# A nanobody against a bacterial endoribonuclease L-PSP

The nanobody covers a surface of bacterial endoribonuclease L-PSP made up of one face of a helix, the neighbouring strands and a stretch near the N-terminus. Charged side chains line the helix, and isoleucines form a nonpolar patch beside it. Every structure and outcome here comes from computational prediction, and no binding has been measured.

Target sequence: MRIGIISENYFYSEEDGMTQIQRIDTNARLAEAVIYQGVVYFAGQVPETSVEQNTYEQTKEVLTLIDKLLEKIHSHKRRILNAQIFLANMQDYTLMNQAWDEWVDVQNPPARATVEAKLADPRWKVEIVITAAV

Starting nanobody: EVQLVESGGGLVQPGGSLRLSCAASGFTFSDYDMAWFRQAPGKEREFVAESYKSGSTLYGASVVGRFTMSRDDSKNTVYLQMNSLRAEDTAVYYCAAISSDGSRSYVEYWGQGTLVTVSS

A model of the two together, with the target as the first chain:
């Protein structure tokens, strides 16, 4: 809050957008993207068309979906802050990394964690949760 | 012929308001995300607001809370209500139609721009 609000210039707040939360593509359960204080939080990304293919192909699709989400909100993979990767089977770590290494911006890699987890659809071999700067 | 025609720009004092309009023709309006960008003298073009065909709206950090974008598909028109205007909002404002080919989103059509000057 500004002090000394006598002139019109002092009535203009520095809070214009820094405290705002923007929610993109919401339904009753979730938003596809939530933006707060210069950071975007995306819903977890899972394979859609590659569900019968191996973890390499599923990871390629998921990374493409992430690129589309980033572009939609005027960001880019070089601005990714954190990536949480869930694998249905840790034996697929090398296949996931093969797709990841072909895609990642080596000059601007995100923080990353990879863990094994039972995913909501048994056909999904990978899910990736991304945060990025906007 | 595709046209995006902005109107409503002008001179306004700080703290004032303006409403921009962008009338679109020559394409299937409902298939596009519509956006406003602006360019101040000597600066790069900056994102202002976008109305996605899904119904969601995104604002740039410098304008959120002050600007409101709306979209009327029945009139092929988008609007930008600009309140609490500041000197740094001075720019040429451009309407844009954004297309996706399944791999990429890109600005397919640009309007000619309308000048907004915020000065005491």
């Amino acid at each position: 809050m500004r002090i000394g609000i006598i002139s019109e210039n002092y009535f203009y707040s520095e809070e214009d957008g820094m405290t705002q939360i923007q929610r993109i593509d919401t339904n009753a359960r979730l938003a596809e993207a939530v933006i707060y204080q210069g950071v975007v939080y995306f819903a977890g990304q899972v394979p859609e068309t590659s569900v019968e293919q191996n973890t390499y192909e599923q990871t390629k699709e998921v990374l493409t979906l992430i690129d589309k989400l980033l572009e939609k909100i005027h960001s880019h993979k070089r601005r990714i802050l954190n990536a949480q990767i869930f694998l249905a089977n840790m034996q697929d770590y090398t296949l996931m990394n093969q797709a990841w290494d072909e895609w990642v911006d080596v000059q601007n890699p995100p923080a990353r964690a990879t863990v094994e987890a039972k995913l909501a659809d048994p056909r999904w071999k990978v899910e990736i949760v991304i945060t990025a700067a906007v | 012929e595709v046209q995006l025609v902005e109107s409503g720009g002008g001179l306004v004092q700080p703290g004032g308001s303006l409403r921009l309009s962008c009338a679109a023709s020559g394409f299937t309006f409902s298939d596009y995300d519509m956006a406003w960008f602006r360019q101040a003298p000597g600066k790069e073009r900056e994102f202002v607001a976008e109305s996605y065909k899904s119904g969601s709206t995104l604002y740039g950090a410098s304008v959120v809370g002050r600007f409101t974008m709306s979209r009327d598909d029945s009139k092929n028109t988008v609007y930008l209500q600009m309140n609490s205007l500041r000197a740094e909002d001075t720019a040429v404002y451009y309407c844009a139609a954004i297309s996706s080919d399944g791999s990429r989103s890109y600005v397919e059509y640009w309007g000619q721009g309308t000048l907004v000057t915020v000065s005491s």

Numbering runs sequentially along each chain, without an antibody scheme. Each mutant carries one swap in the binder and is compared with the incumbent, the best design up to that point.

## The binder's Tyr52 and CDR3 loop

Y52V replaces a CDR2 tyrosine that packs against the target's Ile24 and Lys72 and hydrogen-bonds to the Lys72 backbone. Relative to the incumbent, the swap makes the predicted interaction much weaker. The mutant has no reliable binding pose, so its contacts cannot be read. Valine is short and lacks a hydroxyl, and probably can neither fill the space nor make the hydrogen bond.

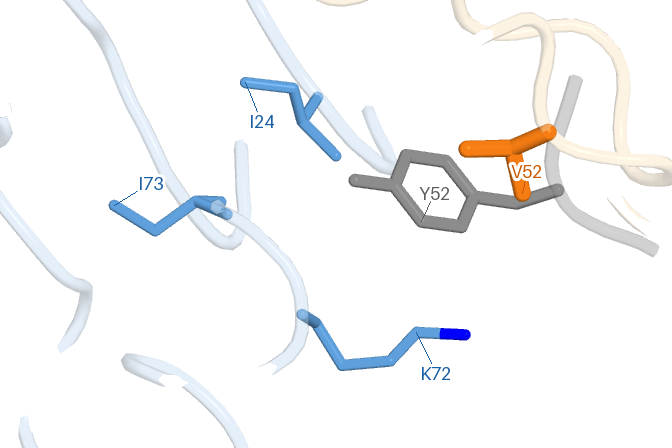
Y52V beside the target's Ile24, Lys72 and Ile73, with the old side chain in gray, the new one in orange and target residues in blue. Dashes in these pictures mark polar contacts in a single prediction; only those that persist from model to model count as bonds in the text.

G102S adds a side chain to a CDR3 glycine whose backbone hydrogen-bonds to the target's Lys68. With this swap, the binder is predicted to grip the target about as well as before. Serine keeps the same bond and adds no contact, which suggests that its side chain contributes little. The incumbent retains glycine.

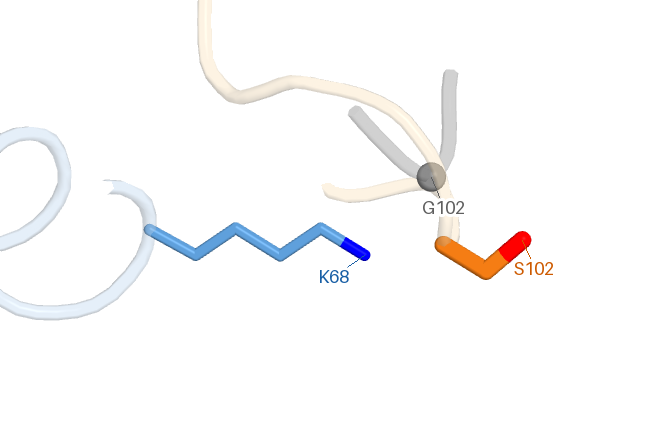
G102S beside the target's Lys68.

R104W changes a CDR3 arginine that only grazes the target's Glu71. Next to the incumbent, this mutant is predicted to bind better, and it becomes the new incumbent. The tryptophan lies against the target's Thr64, Asp67, Lys68 and Glu71. The binder's Ser103 now rests on target Lys68, while its Gly102 loses the hydrogen bond to that residue. Even polar side chains expose nonpolar carbon atoms, and the broad indole ring probably gains by covering them.

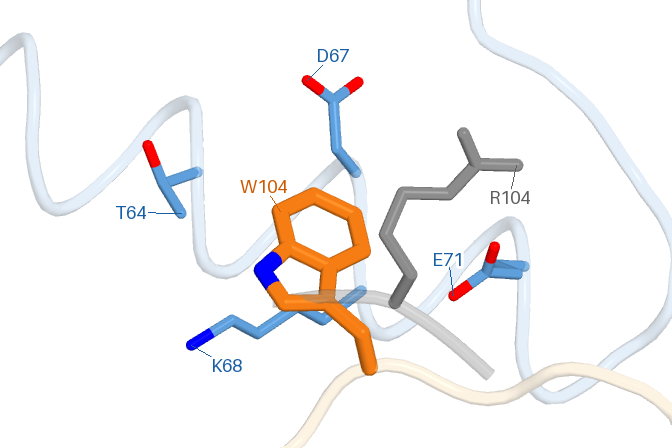
R104W against the target's Thr64, Asp67, Lys68 and Glu71.

Y52R puts arginine in place of the tyrosine that contacts the target's Ile24 and Lys72. The swap makes the computed interaction much weaker than the incumbent's, and no dependable pose emerges. Arginine has length and hydrogen-bond donors, but it is probably a poor substitute for a rigid, neutral ring between an isoleucine and a positively charged lysine.

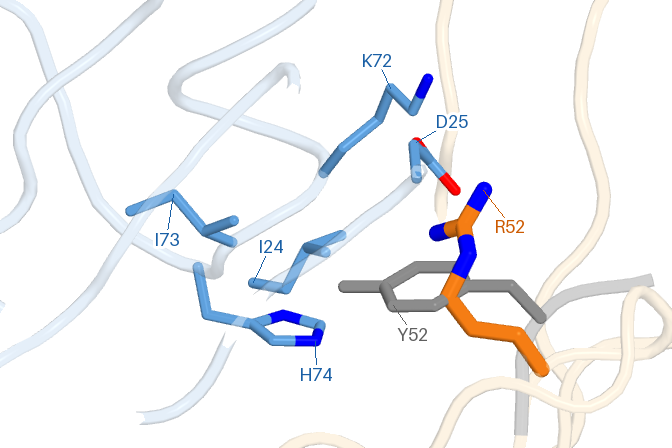
Y52R near the target's Ile24, Asp25, Lys72, Ile73 and His74.

## The isoleucine patch and its surroundings

L58W enlarges a CDR2 leucine that sits on the target's Ile24 and Ile73. With this swap, the binder is expected to grip the target better, and Trp58 joins Trp104 in the incumbent. The new ring keeps both contacts and also reaches the target's Ile35. The likely benefit is that more of this nonpolar patch is shielded from water.

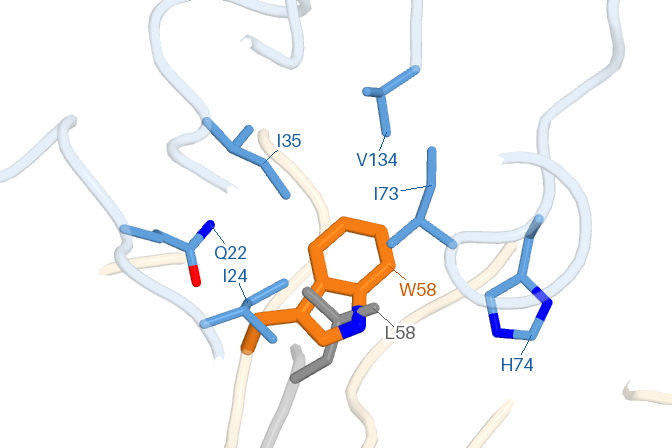
L58W among the target's Gln22, Ile24, Ile35, Ile73, His74 and Val134.

S103G removes the CDR3 side chain that rests on the target's Lys68. Next to the incumbent, the mutant is predicted to bind better, and Gly103 is carried forward with both tryptophans. Glycine itself hardly contacts the lysine, but the binder's Gly102 regains its backbone hydrogen bond to it. The binder's framework residue Ser84 also gains a hydrogen bond to the target's Glu14. Less bulk and more backbone freedom may let the loop settle against the helix.

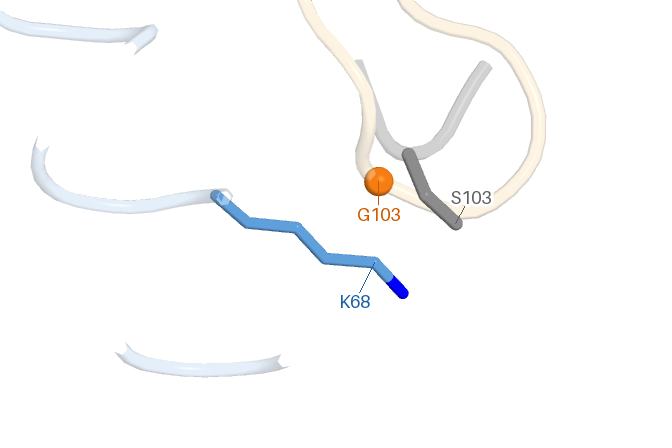
S103G beside the target's Lys68.

Y52H substitutes a smaller aromatic ring for the tyrosine on the target's Ile24 and Lys72. Relative to the incumbent, the predicted interaction is much weaker. Histidine loses the tyrosine's contacts and merely brushes the target's Asp25. The binder's Ser54 also loses its bond to Asp25, and its Ser56 leaves target Ile24, although its Trp58 picks up target His74. Together with valine and arginine, this suggests that the site needs the particular reach and shape of tyrosine, which may also hold its neighbours in place.

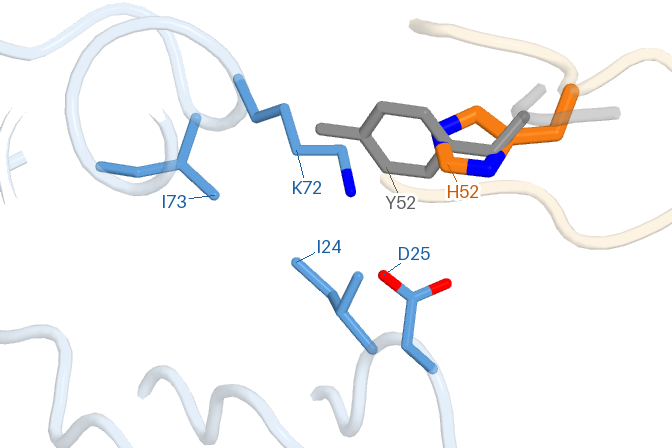
Y52H near the target's Ile24, Asp25, Lys72 and Ile73.

S105R lengthens a CDR3 serine whose backbone hydrogen-bonds to the target's Glu71. With this swap, the binder's modelled grip is much worse. The arginine keeps that bond, adds hydrogen bonds to the backbone of the target's Glu71 and Lys72, and packs against Lys72. The link from binder Ser84 to target Glu14 disappears. The added local contacts do not explain the decline, though crowding or a positive charge beside the lysine may contribute.

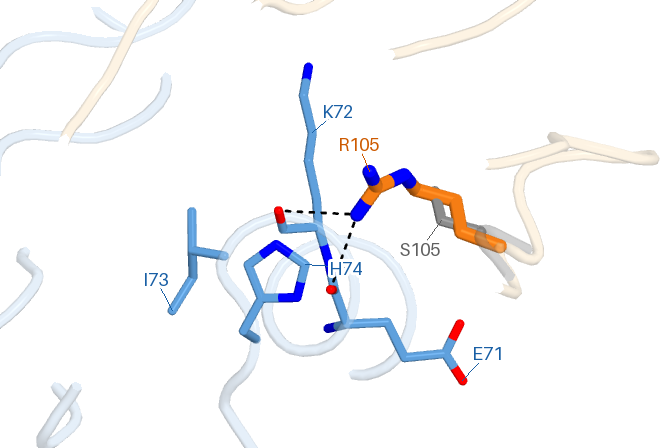
S105R beside the target's Glu71, Lys72, Ile73 and His74.

S54F replaces a CDR2 serine that hydrogen-bonds to the target's Asp25. Next to the incumbent, this mutant is predicted to bind far worse, and it cannot be placed on the target with confidence. Phenylalanine has no side-chain donor for the carboxylate, and its bulk probably fits poorly in this polar spot.

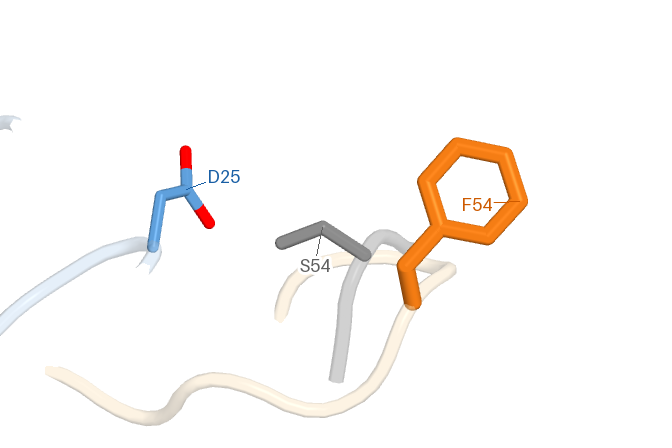
S54F near the target's Asp25, with the mutant laid onto the earlier design's pose.

## CDR3 along the target helix

W104R restores the original arginine where the incumbent's tryptophan covers the target's Thr64, Asp67 and Lys68. The swap makes the predicted interaction weaker. Arginine packs against the target's Lys68 and Glu71 and forms a salt bridge with Glu71, but it no longer covers Thr64 or Asp67. The binder's Ser105 gains packing on target Glu71, and its Ser84 loses the bond to target Glu14. An exposed salt bridge competes with water and apparently does not make up for the lost ring.

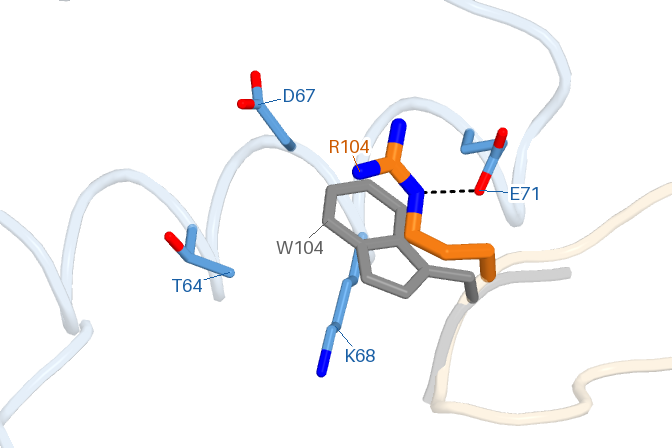
W104R against the target's Thr64, Asp67, Lys68 and Glu71.

G103N adds a side chain to the glycine that lies just within reach of the target's Lys68. With this swap, the binder is computed to grip the target worse. Asparagine packs against the lysine, as serine did earlier. Both fare worse than glycine, which suggests that room or flexibility in the loop matters more here than side-chain contact.

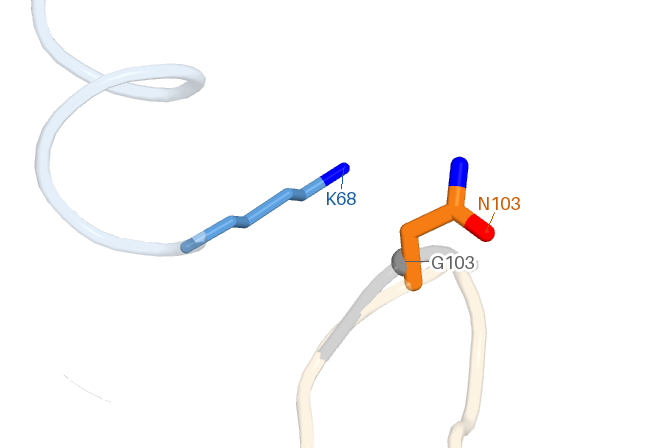
G103N beside the target's Lys68.

W104G strips away the ring that lies on the target's Thr64, Asp67 and Lys68. Next to the incumbent, the mutant is expected to bind far worse. Glycine makes only a glancing contact with the target's Glu71. Elsewhere, the binder's Ser105 gains packing on target Glu71 and Lys72, and its Trp58 reaches target Val134. The loss is larger than with arginine, consistent with a position whose value lies in how much of the helix it covers.

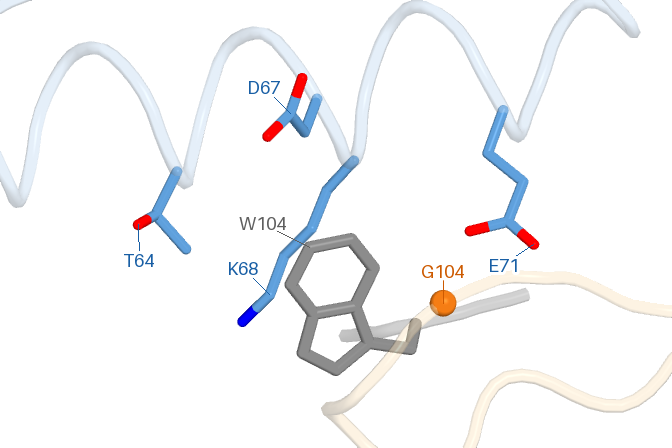
W104G near the target's Thr64, Asp67, Lys68 and Glu71.

S105N modestly enlarges the serine whose backbone bonds to the target's Glu71. Relative to the incumbent, the modelled interaction is weaker. The backbone bond survives, and the binder's Trp58 gains target Val134, but its Ser84 loses target Glu14. Arginine breaks that same framework contact, so a larger side chain here may subtly change how the nanobody sits. The local contacts alone give no clear reason.

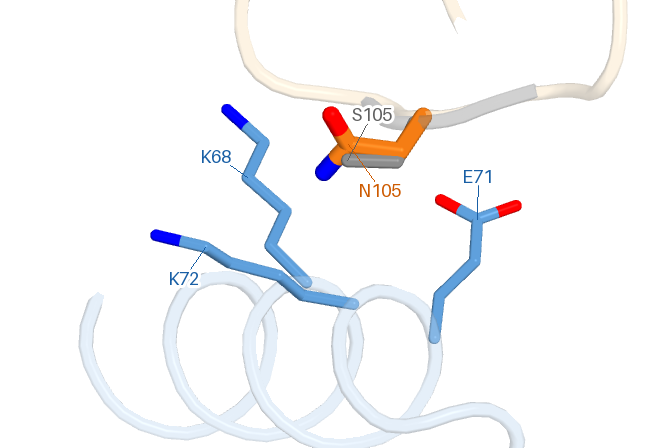
S105N beside the target's Lys68, Glu71 and Lys72.

W104Y exchanges the tryptophan on the target's Thr64, Asp67 and Lys68 for another aromatic residue. With this swap, the binder's predicted grip is worse. Tyrosine packs against the target's Lys68 and Glu71 but misses Thr64 and Asp67. The hydrogen bonds from binder Ser105 to target Glu71 and from binder Ser84 to target Glu14 are also lost. Aromatic character alone seems insufficient, since only the wider indole spans this stretch of helix among the residues tried.

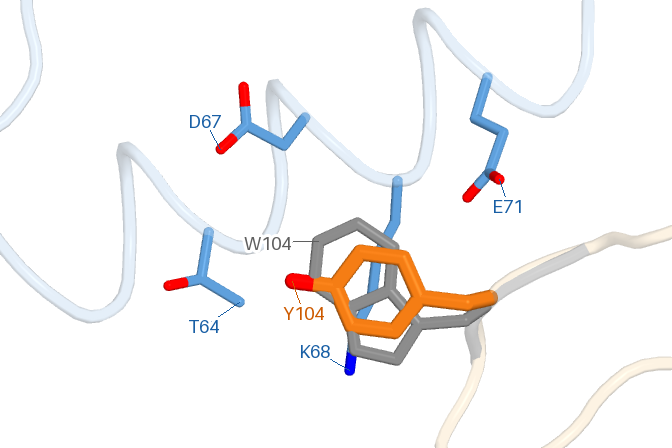
W104Y against the target's Thr64, Asp67, Lys68 and Glu71.

## Polar contacts of CDR2

S56N alters a serine that packs against the target's Ile24 and hydrogen-bonds to both the backbone and the side chain of its Asp25. Next to the incumbent, this mutant is predicted to bind worse. Asparagine stays on Ile24 and bonds to the backbone of the target's Arg23 and Asp25, but it loses the Asp25 side chain. The binder's Trp58 gains contacts with target His74 and Val134. Serine's short hydroxyl is probably better placed to engage the carboxylate.

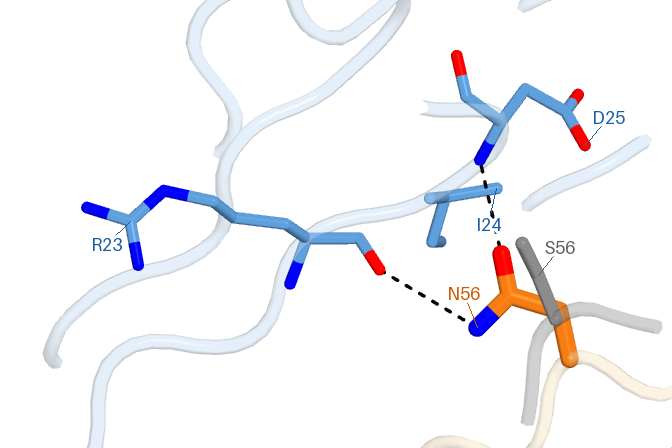
S56N beside the target's Arg23, Ile24 and Asp25.

E50M replaces a glutamate that hydrogen-bonds to the target's His74. Relative to the incumbent, the swap makes the computed interaction much weaker. Methionine loses that bond and only skims the target's Lys72. The binder shifts on the target, and its Trp58 gains a contact with target Val134. Methionine has similar length but no carboxylate, which suggests that the polar bond helps fix the binder's orientation.

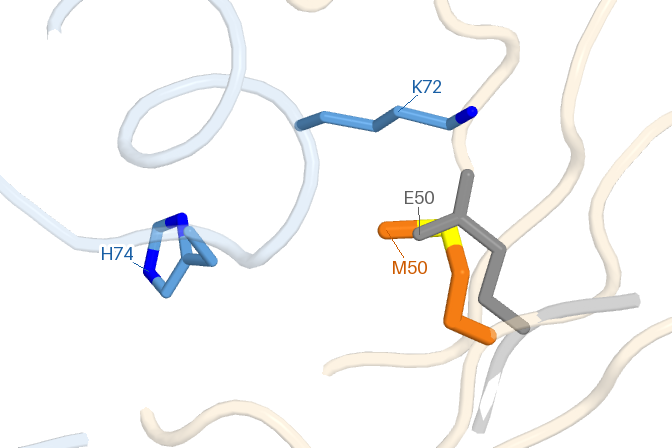
E50M near the target's Lys72 and His74.

## The whole interface

The best design carries R104W, L58W and S103G. It is predicted to bind far better than the starting nanobody, and its interface is modelled with confidence.

Final nanobody: EVQLVESGGGLVQPGGSLRLSCAASGFTFSDYDMAWFRQAPGKEREFVAESYKSGSTWYGASVVGRFTMSRDDSKNTVYLQMNSLRAEDTAVYYCAAISSDGGWSYVEYWGQGTLVTVSS

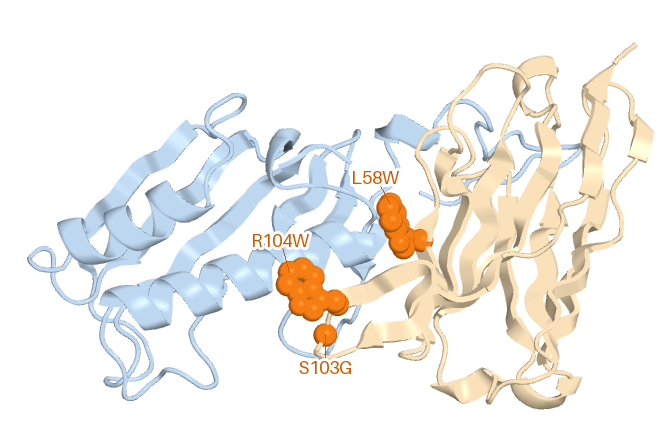
The final complex, with the target in pale blue, the binder in pale orange and side chains that differ from the start as orange spheres.

The predictions favor broad rings at two binder positions. Trp58 covers the target's Ile24, Ile35 and Ile73, and Trp104 covers its helix at Thr64, Asp67 and Lys68. Around Trp104, they favor a compact CDR3, with glycine at 103, serine at 105 and either glycine or serine at 102. This lets the loop's backbone bond to the target's Lys68 and Glu71.

In CDR2, the predictions favor keeping Tyr52 against the target's Ile24 and Lys72, the small hydroxyls of Ser54 and Ser56 at target Asp25, and the Glu50 carboxylate at target His74. The binder's Phe47, Tyr59, Val64 and Ser84 also contact the target, but their importance is untested.

The swaps to avoid, on these predictions, are those that replace the binder's Tyr52, shrink its Trp104, add bulk at its positions 103 or 105, or give up its hydrogen bonds to the side chains of target Asp25 and His74. An added salt bridge or backbone hydrogen bond does not, in these mutants, make up for a poorer fit.